Side-chain swaps in an antibody Fv against an archaeal nucleoside 2-deoxyribosyltransferase

The most distinctive residue at this site is a glutamate on a target helix, where the antibody's second and third heavy-chain loops converge. The target is nucleoside 2-deoxyribosyltransferase from a Nitrososphaerota archaeon. Nothing here is measured in a lab: the structures and the effects on binding are all computed predictions.

Target sequence: MKKAYLSVPMIANRSLDRARLLAEVIEEAGYKLASPWVVGPIENPDPRVLNVFLRDRKGAESSDVLVADVSAPSTGVGMEIMAAYLAKKRVVLVAKKGSVVSRMLQHMDGRELIEFEDEESMARQLLTTLRRNAPK

Starting Fv: VH: QVQLVQSGAEVKKPGASVKVSCKASGYSFTQRNLNWVRQAPGQGLEWMGDINMLIGVTQYDKKFQGRVTMTRDTSISTAYMELSRLRSDDTAVYYCARIPRSFEIGDQENVWGQGTTVTVSS VL: DIQMTQSPSFLSASVGDRVTITCRASQGIDKYLAWYQQKPEKAPKRLIYAASNLDSGVPSRFSGSGSGTEFTLTISSLQPEDFATYYCQQWYSKPLTFGQGTKLEIK

Predicted complex (target, then binder):
Amino acid sequence: MKKAYLSVPMIANRSLDRARLLAEVIEEAGYKLASPWVVGPIENPDPRVLNVFLRDRKGAESSDVLVADVSAPSTGVGMEIMAAYLAKKRVVLVAKKGSVVSRMLQHMDGRELIEFEDEESMARQLLTTLRRNAPK
Amino acid sequence: QVQLVQSGAEVKKPGASVKVSCKASGYSFTQRNLNWVRQAPGQGLEWMGDINMLIGVTQYDKKFQGRVTMTRDTSISTAYMELSRLRSDDTAVYYCARIPRSFEIGDQENVWGQGTTVTVSS
Amino acid sequence: DIQMTQSPSFLSASVGDRVTITCRASQGIDKYLAWYQQKPEKAPKRLIYAASNLDSGVPSRFSGSGSGTEFTLTISSLQPEDFATYYCQQWYSKPLTFGQGTKLEIK
Repeated sequence: MKKAYLSVPMIANRSLDRARLLAEVIEEAGYKLASPWVVGPIENPDPRVLNVFLRDRKGAESSDVLVADVSAPSTGVGMEIMAAYLAKKRVVLVAKKGSVVSRMLQHMDGRELIEFEDEESMARQLLTTLRRNAPK
Repeated sequence: QVQLVQSGAEVKKPGASVKVSCKASGYSFTQRNLNWVRQAPGQGLEWMGDINMLIGVTQYDKKFQGRVTMTRDTSISTAYMELSRLRSDDTAVYYCARIPRSFEIGDQENVWGQGTTVTVSS
Repeated sequence: DIQMTQSPSFLSASVGDRVTITCRASQGIDKYLAWYQQKPEKAPKRLIYAASNLDSGVPSRFSGSGSGTEFTLTISSLQPEDFATYYCQQWYSKPLTFGQGTKLEIK
């Protein structure tokens, strides 16, 4: 089964509802969610995770696609996007219309960007995107 | 309080269709998928499929593909399961249920409807 | 598809006994396993989720363990109201699948 790493802000500007919806779409598209902690506590905190950087970097690098919410700035999201990019993995970005998206992300080659006005349109566009093959 | 309330028992002839409803209350209807599970008399539980309430995307077990249609009406928080070309071995209790997905461990509520008995007799 | 195999299919025990029911998955399902109790003419009731977490309101004599492919449900001191059929169910991937059931009778 193909894996998808969902990357969302976890400190500031966290939206659990949006993260859950993105996770639902990922699974409807036939992917297994590689980052389940982003949609709420599975084990919070999990004392067995001694190195969050290594866990998250490995997750982003080893997944078949990274899906990131870039509607608000997040250091962790940016690091995970770069990890997937350097591992030559597919990168799909969602951004609420009107958000200020970093020029680095706007200029990143190969990324797919979905701008959305509401949650339903975000979900439908992401599902369509994930069901088609990655552009070359 | 989360509740799933199903429509009443049905008696059908072979070849007919049945449509079972499941009305949800006590939670945001579009934030959860609903599953349909059936149980023939004296038998185990059999997952039929599910439907995403927000965008209406369905996935059916292969056994029912082509005979089952799952729909929803978000304005009245109600899901529907329709099974066509009924056979005597479709006699069962049909449940709607909120079953967590692999990422929903934080949501502890597993809620089942009361069940709808569908009898298919010649 | 992930097949779930329960053992035993039928179990007879006395009040006060320790009872163990096992469930094996045909492939790894991590901890994405639930245990249900079903009494005649009732909807299934979930007892355990994520292999080992007890649902609210479920007596502490029920416990679950395991991960990967092998899982157990234990009743530490069987009570008369525990007569029922028990099902394991994986929710790791679709189609969601149930074990064939274990019918527990009280002597």

HC and LC mark the antibody's heavy and light chains, and residues without either tag belong to the target. Numbering runs sequentially along each chain, with no antibody scheme. The glutamate in question is Glu24. Each round is compared with the parent sequence, meaning the best design up to that point.

Round 1 is HC I55Y, and it ranks far worse. In the parent sequence, HC Ile55 of CDR-H2 rests against Arg124 and also forms a backbone hydrogen bond with it. The tyrosine variant has no dependable predicted placement, so its contacts are unknown. One reasonable guess is that the long, rigid ring doesn't fit where the compact isoleucine does.

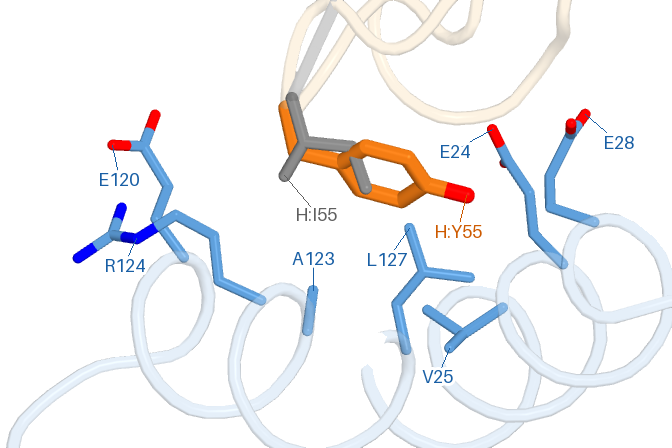
HC I55Y near Glu120, Ala123, Arg124 and Leu127, with the old side chain in gray, the new one in orange and target residues in blue. Throughout, dashed lines are the polar contacts of just the one model drawn; the description keeps to bonds found in a majority of the models.

Round 2 pairs HC Q31D with HC F103H. Computed binding goes down sharply. HC Gln31 in CDR-H1 hydrogen bonds to Asp17, while HC Phe103 in CDR-H3 lies across Ala23, Glu24, Glu27, Leu33 and Val39. The model cannot settle on a complex for the variant. Aspartate could be repelled by Asp17, and histidine is a smaller, more polar substitute for the phenyl ring, so either swap or both could be responsible.

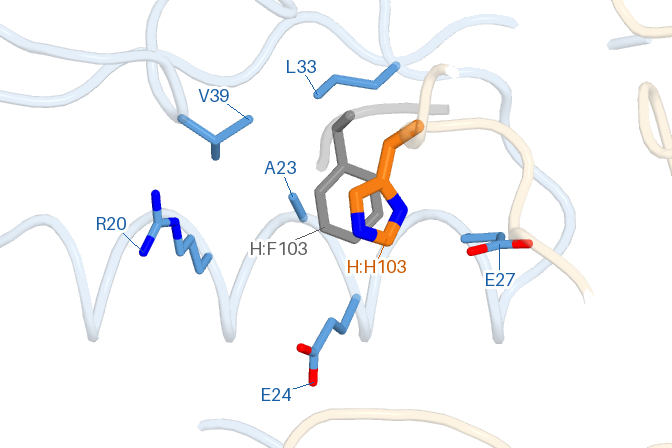
HC F103H with target residues Ala23, Glu24, Glu27, Leu33 and Val39.

With HC L54D, round 3 comes out far behind in the prediction. This CDR-H2 leucine touches Leu21 and Glu120, and the aspartate version cannot be placed reliably. A carboxylate would presumably suit neither neighbor, offering the leucine little nonpolar surface and confronting the glutamate with its own charge.

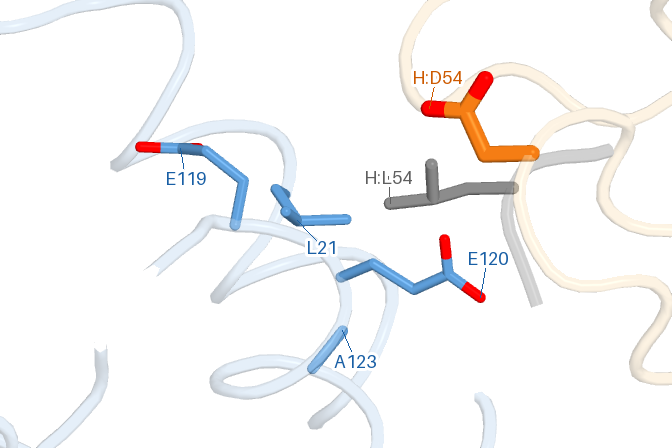
HC L54D laid onto the parent's pose, beside target Leu21, Glu119, Glu120 and Ala123.

Round 4 tries HC G106I and ranks about level with the parent sequence. The CDR-H3 glycine only grazes Pro41, whereas isoleucine sits against both Gly40 and Pro41 in a target loop. HC Gln59 also picks up a hydrogen bond to Glu28. The added contacts bring no clear predicted benefit, and the swap is not kept.

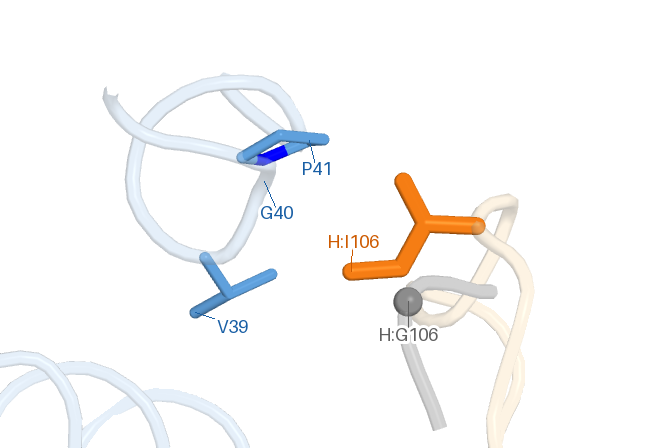
HC G106I next to target Val39, Gly40 and Pro41.

Round 5 combines HC N52D and HC I55A, giving a design that is much less likely to bind, by the model. HC Asn52 in CDR-H2 hydrogen bonds to Glu24, and HC Ile55 leans on Arg124. With no trustworthy geometry for the variant, I can only infer that aspartate repels Glu24, that alanine gives up useful packing, or both.

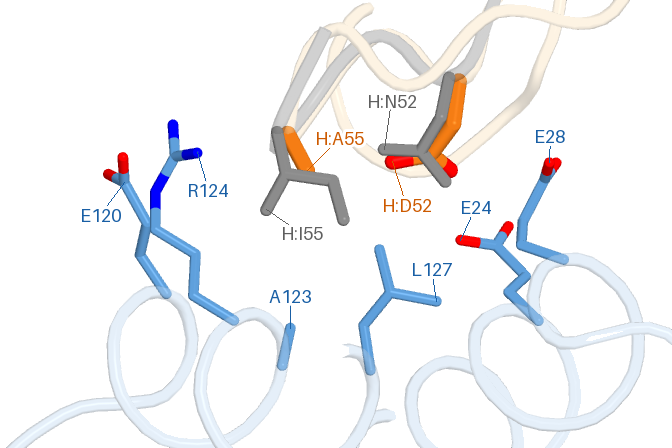
HC I55A and HC N52D superimposed on the parent's pose, with target Glu24, Glu28, Arg124 and Leu127.

In round 6, HC F103R plus LC Y32G ranks worse. The first swap replaces the ring lying on Ala23, Leu33 and Val39, and the second removes a CDR-L1 tyrosine that just brushes target Lys32. The variant's binding mode is uncertain. Arginine might look attractive near Glu24 and Glu27, but it probably covers the nonpolar part of that patch poorly. The glycine may also loosen its loop.

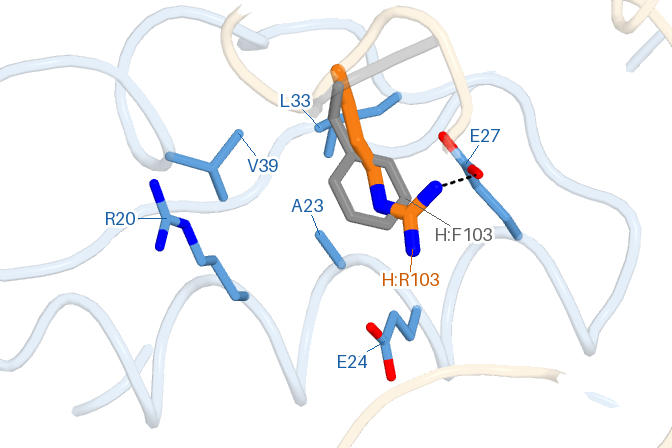
HC F103R among target Arg20, Ala23, Glu24, Glu27, Leu33 and Val39.

Round 7 is HC G106Y, and computed binding goes up. Where glycine hardly reaches Pro41, tyrosine lies against Gly40 and Pro41, and HC Gln59 gains a hydrogen bond to the Glu28 backbone. Isoleucine reaches the same loop residues without a gain, so the contacts alone don't explain the difference. A flat aromatic face may match a glycine-proline surface better than a branched chain does. This variant becomes the parent sequence.

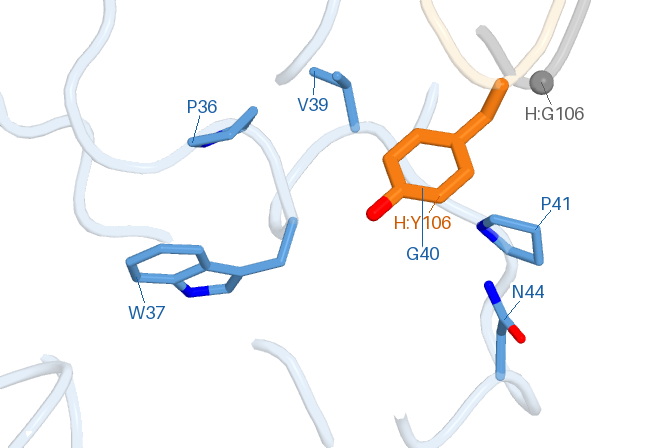
HC G106Y alongside target Pro36, Trp37, Val39, Gly40 and Pro41.

HC R101K, in round 8, leaves the prediction essentially unchanged. In the current parent, this CDR-H3 arginine contacts and forms salt bridges with Glu24 and Glu27. Lysine keeps only the Glu24 pairing, and HC Asn52 loses its hydrogen bond to that glutamate. Positive charge may matter more here than the exact bonding pattern, although no neutral residue is tried. Arginine stays.

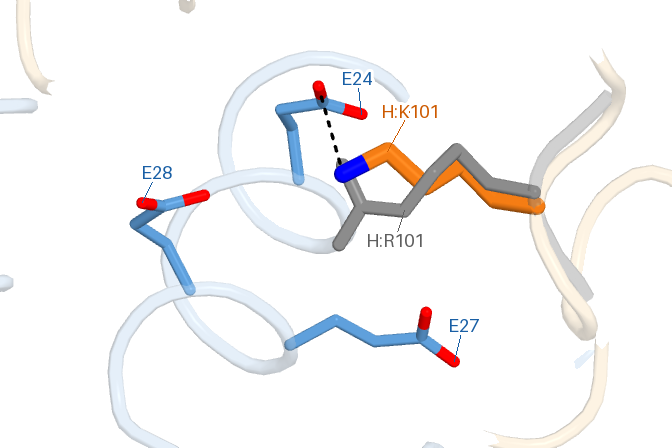
HC R101K facing target Glu24, Glu27 and Glu28.

Round 9 makes the swap HC N52F and comes out far ahead in the prediction. The asparagine's hydrogen bond to Glu24 gives way to a ring nestled against Leu21, Glu24 and Val25. Nearby, HC Gln31 now touches Leu21 and HC Leu54 reaches Glu119. Covering nonpolar helix surface apparently outweighs the costs, which include losing the HC Gln59 hydrogen bond and bringing HC Glu104 close to Glu24. It helps to remember that a glutamate has a hydrocarbon stem as well as a charged tip. HC Phe52 is carried forward.

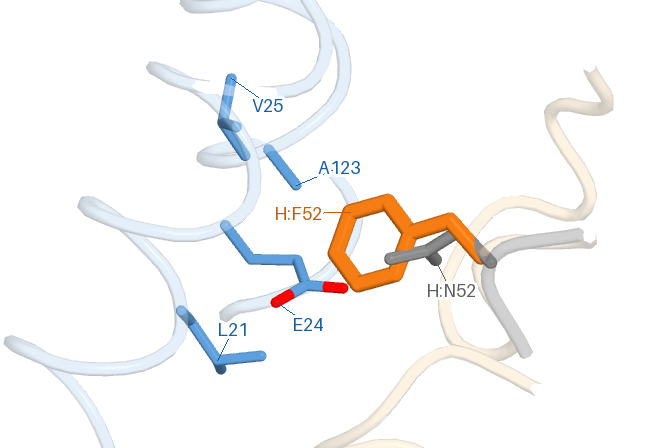
HC N52F with target Leu21, Glu24, Val25 and Ala123.

Round 10 tests HC F52E, which ranks far worse. The ring on Leu21, Glu24 and Val25 is gone, and no well-defined complex emerges. The likely trouble is lost nonpolar contact together with an acid beside Glu24, which would also fit the aspartate in round 5.

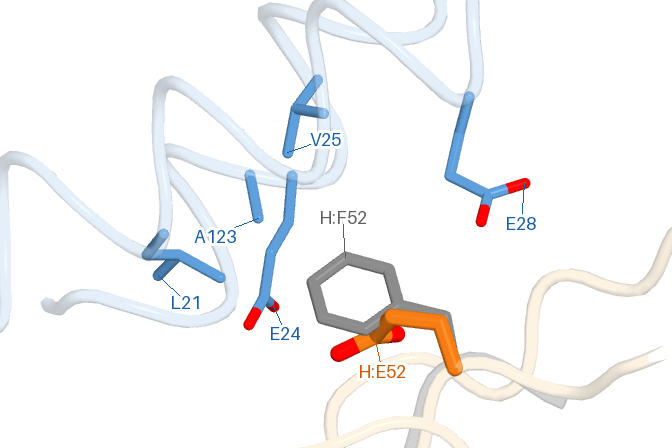
HC F52E near target Leu21, Glu24, Val25 and Glu28.

Round 11 brings in HC Q31L and HC S102P, and the result is more likely to bind, by the model. HC Leu31 touches Asp17 as well as the Leu21 that glutamine reaches. In CDR-H3, HC Ser102 hydrogen bonds to Glu27 and Lys32, while its proline replacement simply rests on Glu27. That glutamate also gains a salt bridge from HC Arg101 and a backbone hydrogen bond with HC Phe103. The phenylalanine extends its contact to Arg20, and HC Glu104 no longer crowds Glu24. Leucine may improve packing and proline may steady the loop, but their contributions can't be separated. Both enter the parent sequence.

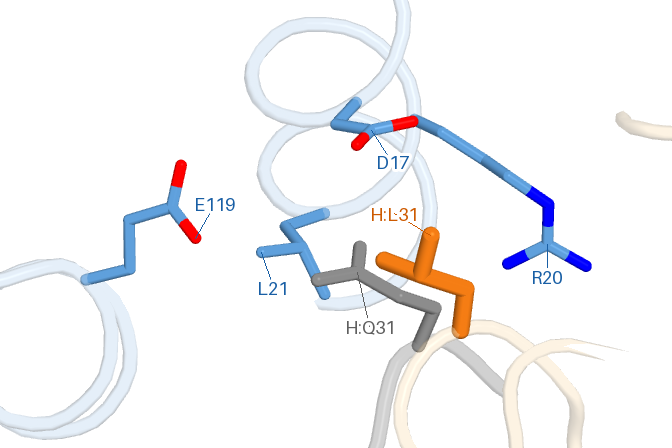
HC Q31L beside target Asp17, Arg20, Leu21 and Glu119.

Round 12 couples HC F52K with HC D107E, and computed binding goes down. Lysine stays against Glu24 and forms a salt bridge with Glu28, but gives up the ring's contact with Val25. In CDR-H3, HC Glu107 makes a salt bridge to Arg20, which the aspartate scarcely reaches. Meanwhile HC Ile55 loses touch with Glu120 and Ala123, HC Val57 leaves Leu127, and HC Arg101 ends up near the like-charged Arg20. The new ion pairs seem not to repay the lost CDR-H2 packing, though neither swap is tested alone. Both are dropped.

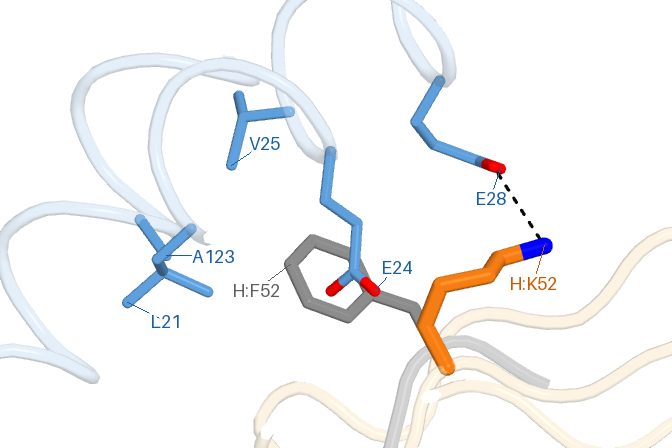
HC F52K with target Leu21, Glu24, Val25 and Glu28.

In round 13, HC Y106D comes out behind in the prediction. The parent's tyrosine spans Val39, Gly40 and Pro41. Aspartate retains only Pro41 from that stretch and adds a salt bridge to Arg20, while HC Phe103 loses Leu33 and HC Phe52 regains Leu21. Broad aromatic coverage is probably worth more here than the charge pair, and tyrosine stays.

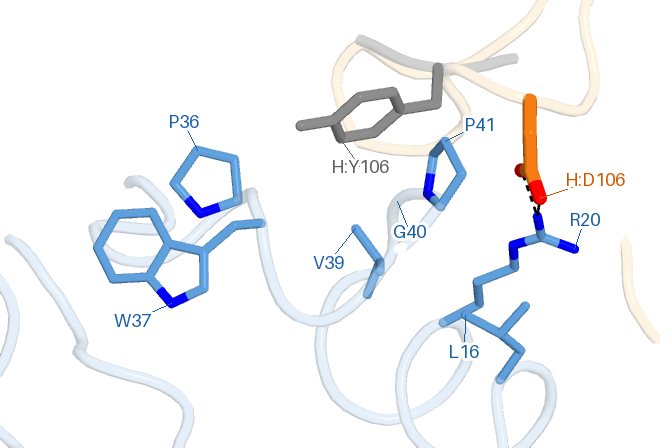
HC Y106D with target Arg20, Val39, Gly40 and Pro41.

Round 14 is LC S93D, which ranks about the same. The CDR-L3 serine skims Met1, and aspartate makes fuller contact with it. Contact with the target's very first residue may be too peripheral to matter much, and the parent sequence stands.

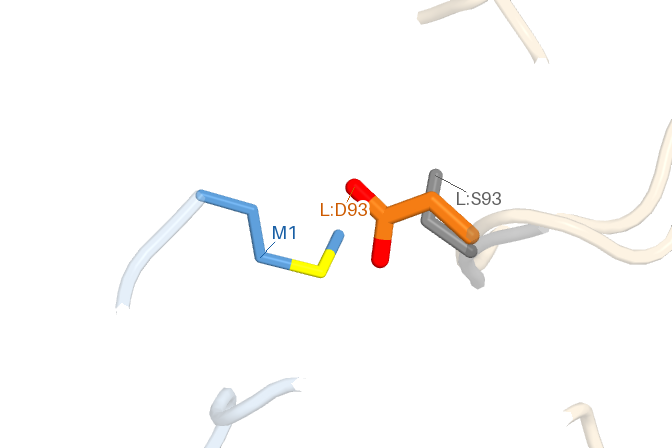
LC S93D next to target Met1.

The best design overall is the one from round 11. It carries HC Q31L, HC N52F, HC S102P and HC G106Y, ranks far better than the start, and has a confidently predicted interface.

Its sequence: VH: QVQLVQSGAEVKKPGASVKVSCKASGYSFTLRNLNWVRQAPGQGLEWMGDIFMLIGVTQYDKKFQGRVTMTRDTSISTAYMELSRLRSDDTAVYYCARIPRPFEIYDQENVWGQGTTVTVSS VL: DIQMTQSPSFLSASVGDRVTITCRASQGIDKYLAWYQQKPEKAPKRLIYAASNLDSGVPSRFSGSGSGTEFTLTISSLQPEDFATYYCQQWYSKPLTFGQGTKLEIK

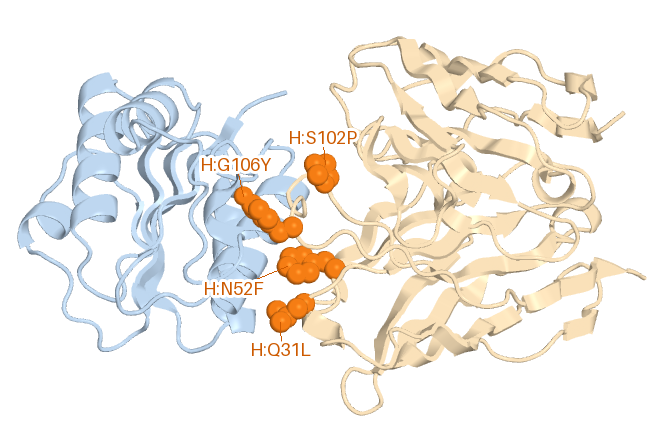
The whole final complex, with the target in pale blue, the Fv in pale orange and side chains that differ from the start as orange spheres.

What the predictions favor on this target is nonpolar coverage of a surface that looks, at first glance, mostly acidic. The heavy chain carries most of the interface. The clearest preferences are for aromatic rings, with HC Phe52 on Glu24 and Val25, and HC Tyr106 along Val39 to Pro41. HC Phe103 covers the patch around Ala23, Leu33 and Val39 and looks worth keeping, although it is only replaced in paired swaps. Aliphatic HC Leu54 and HC Ile55 suit the surface formed by Leu21 and the helix bearing Glu120 and Arg124. HC Leu31 and HC Pro102 are favored as a pair.

Around that packing, the modelled complex uses complementary charges. HC Arg101 engages Glu24, Glu27 and Glu28, and lysine does about as well there in an earlier parent. HC Glu104 pairs with Arg20, LC Asp30 with Lys32, and LC Lys94 with Glu28, though none of these is varied. The predictions argue against charged side chains at HC 52, aspartate at HC 54 or HC 106, and a ring as bulky as tyrosine at HC 55. Where a swap offers a new salt bridge at the price of existing nonpolar packing, they favor keeping the packing.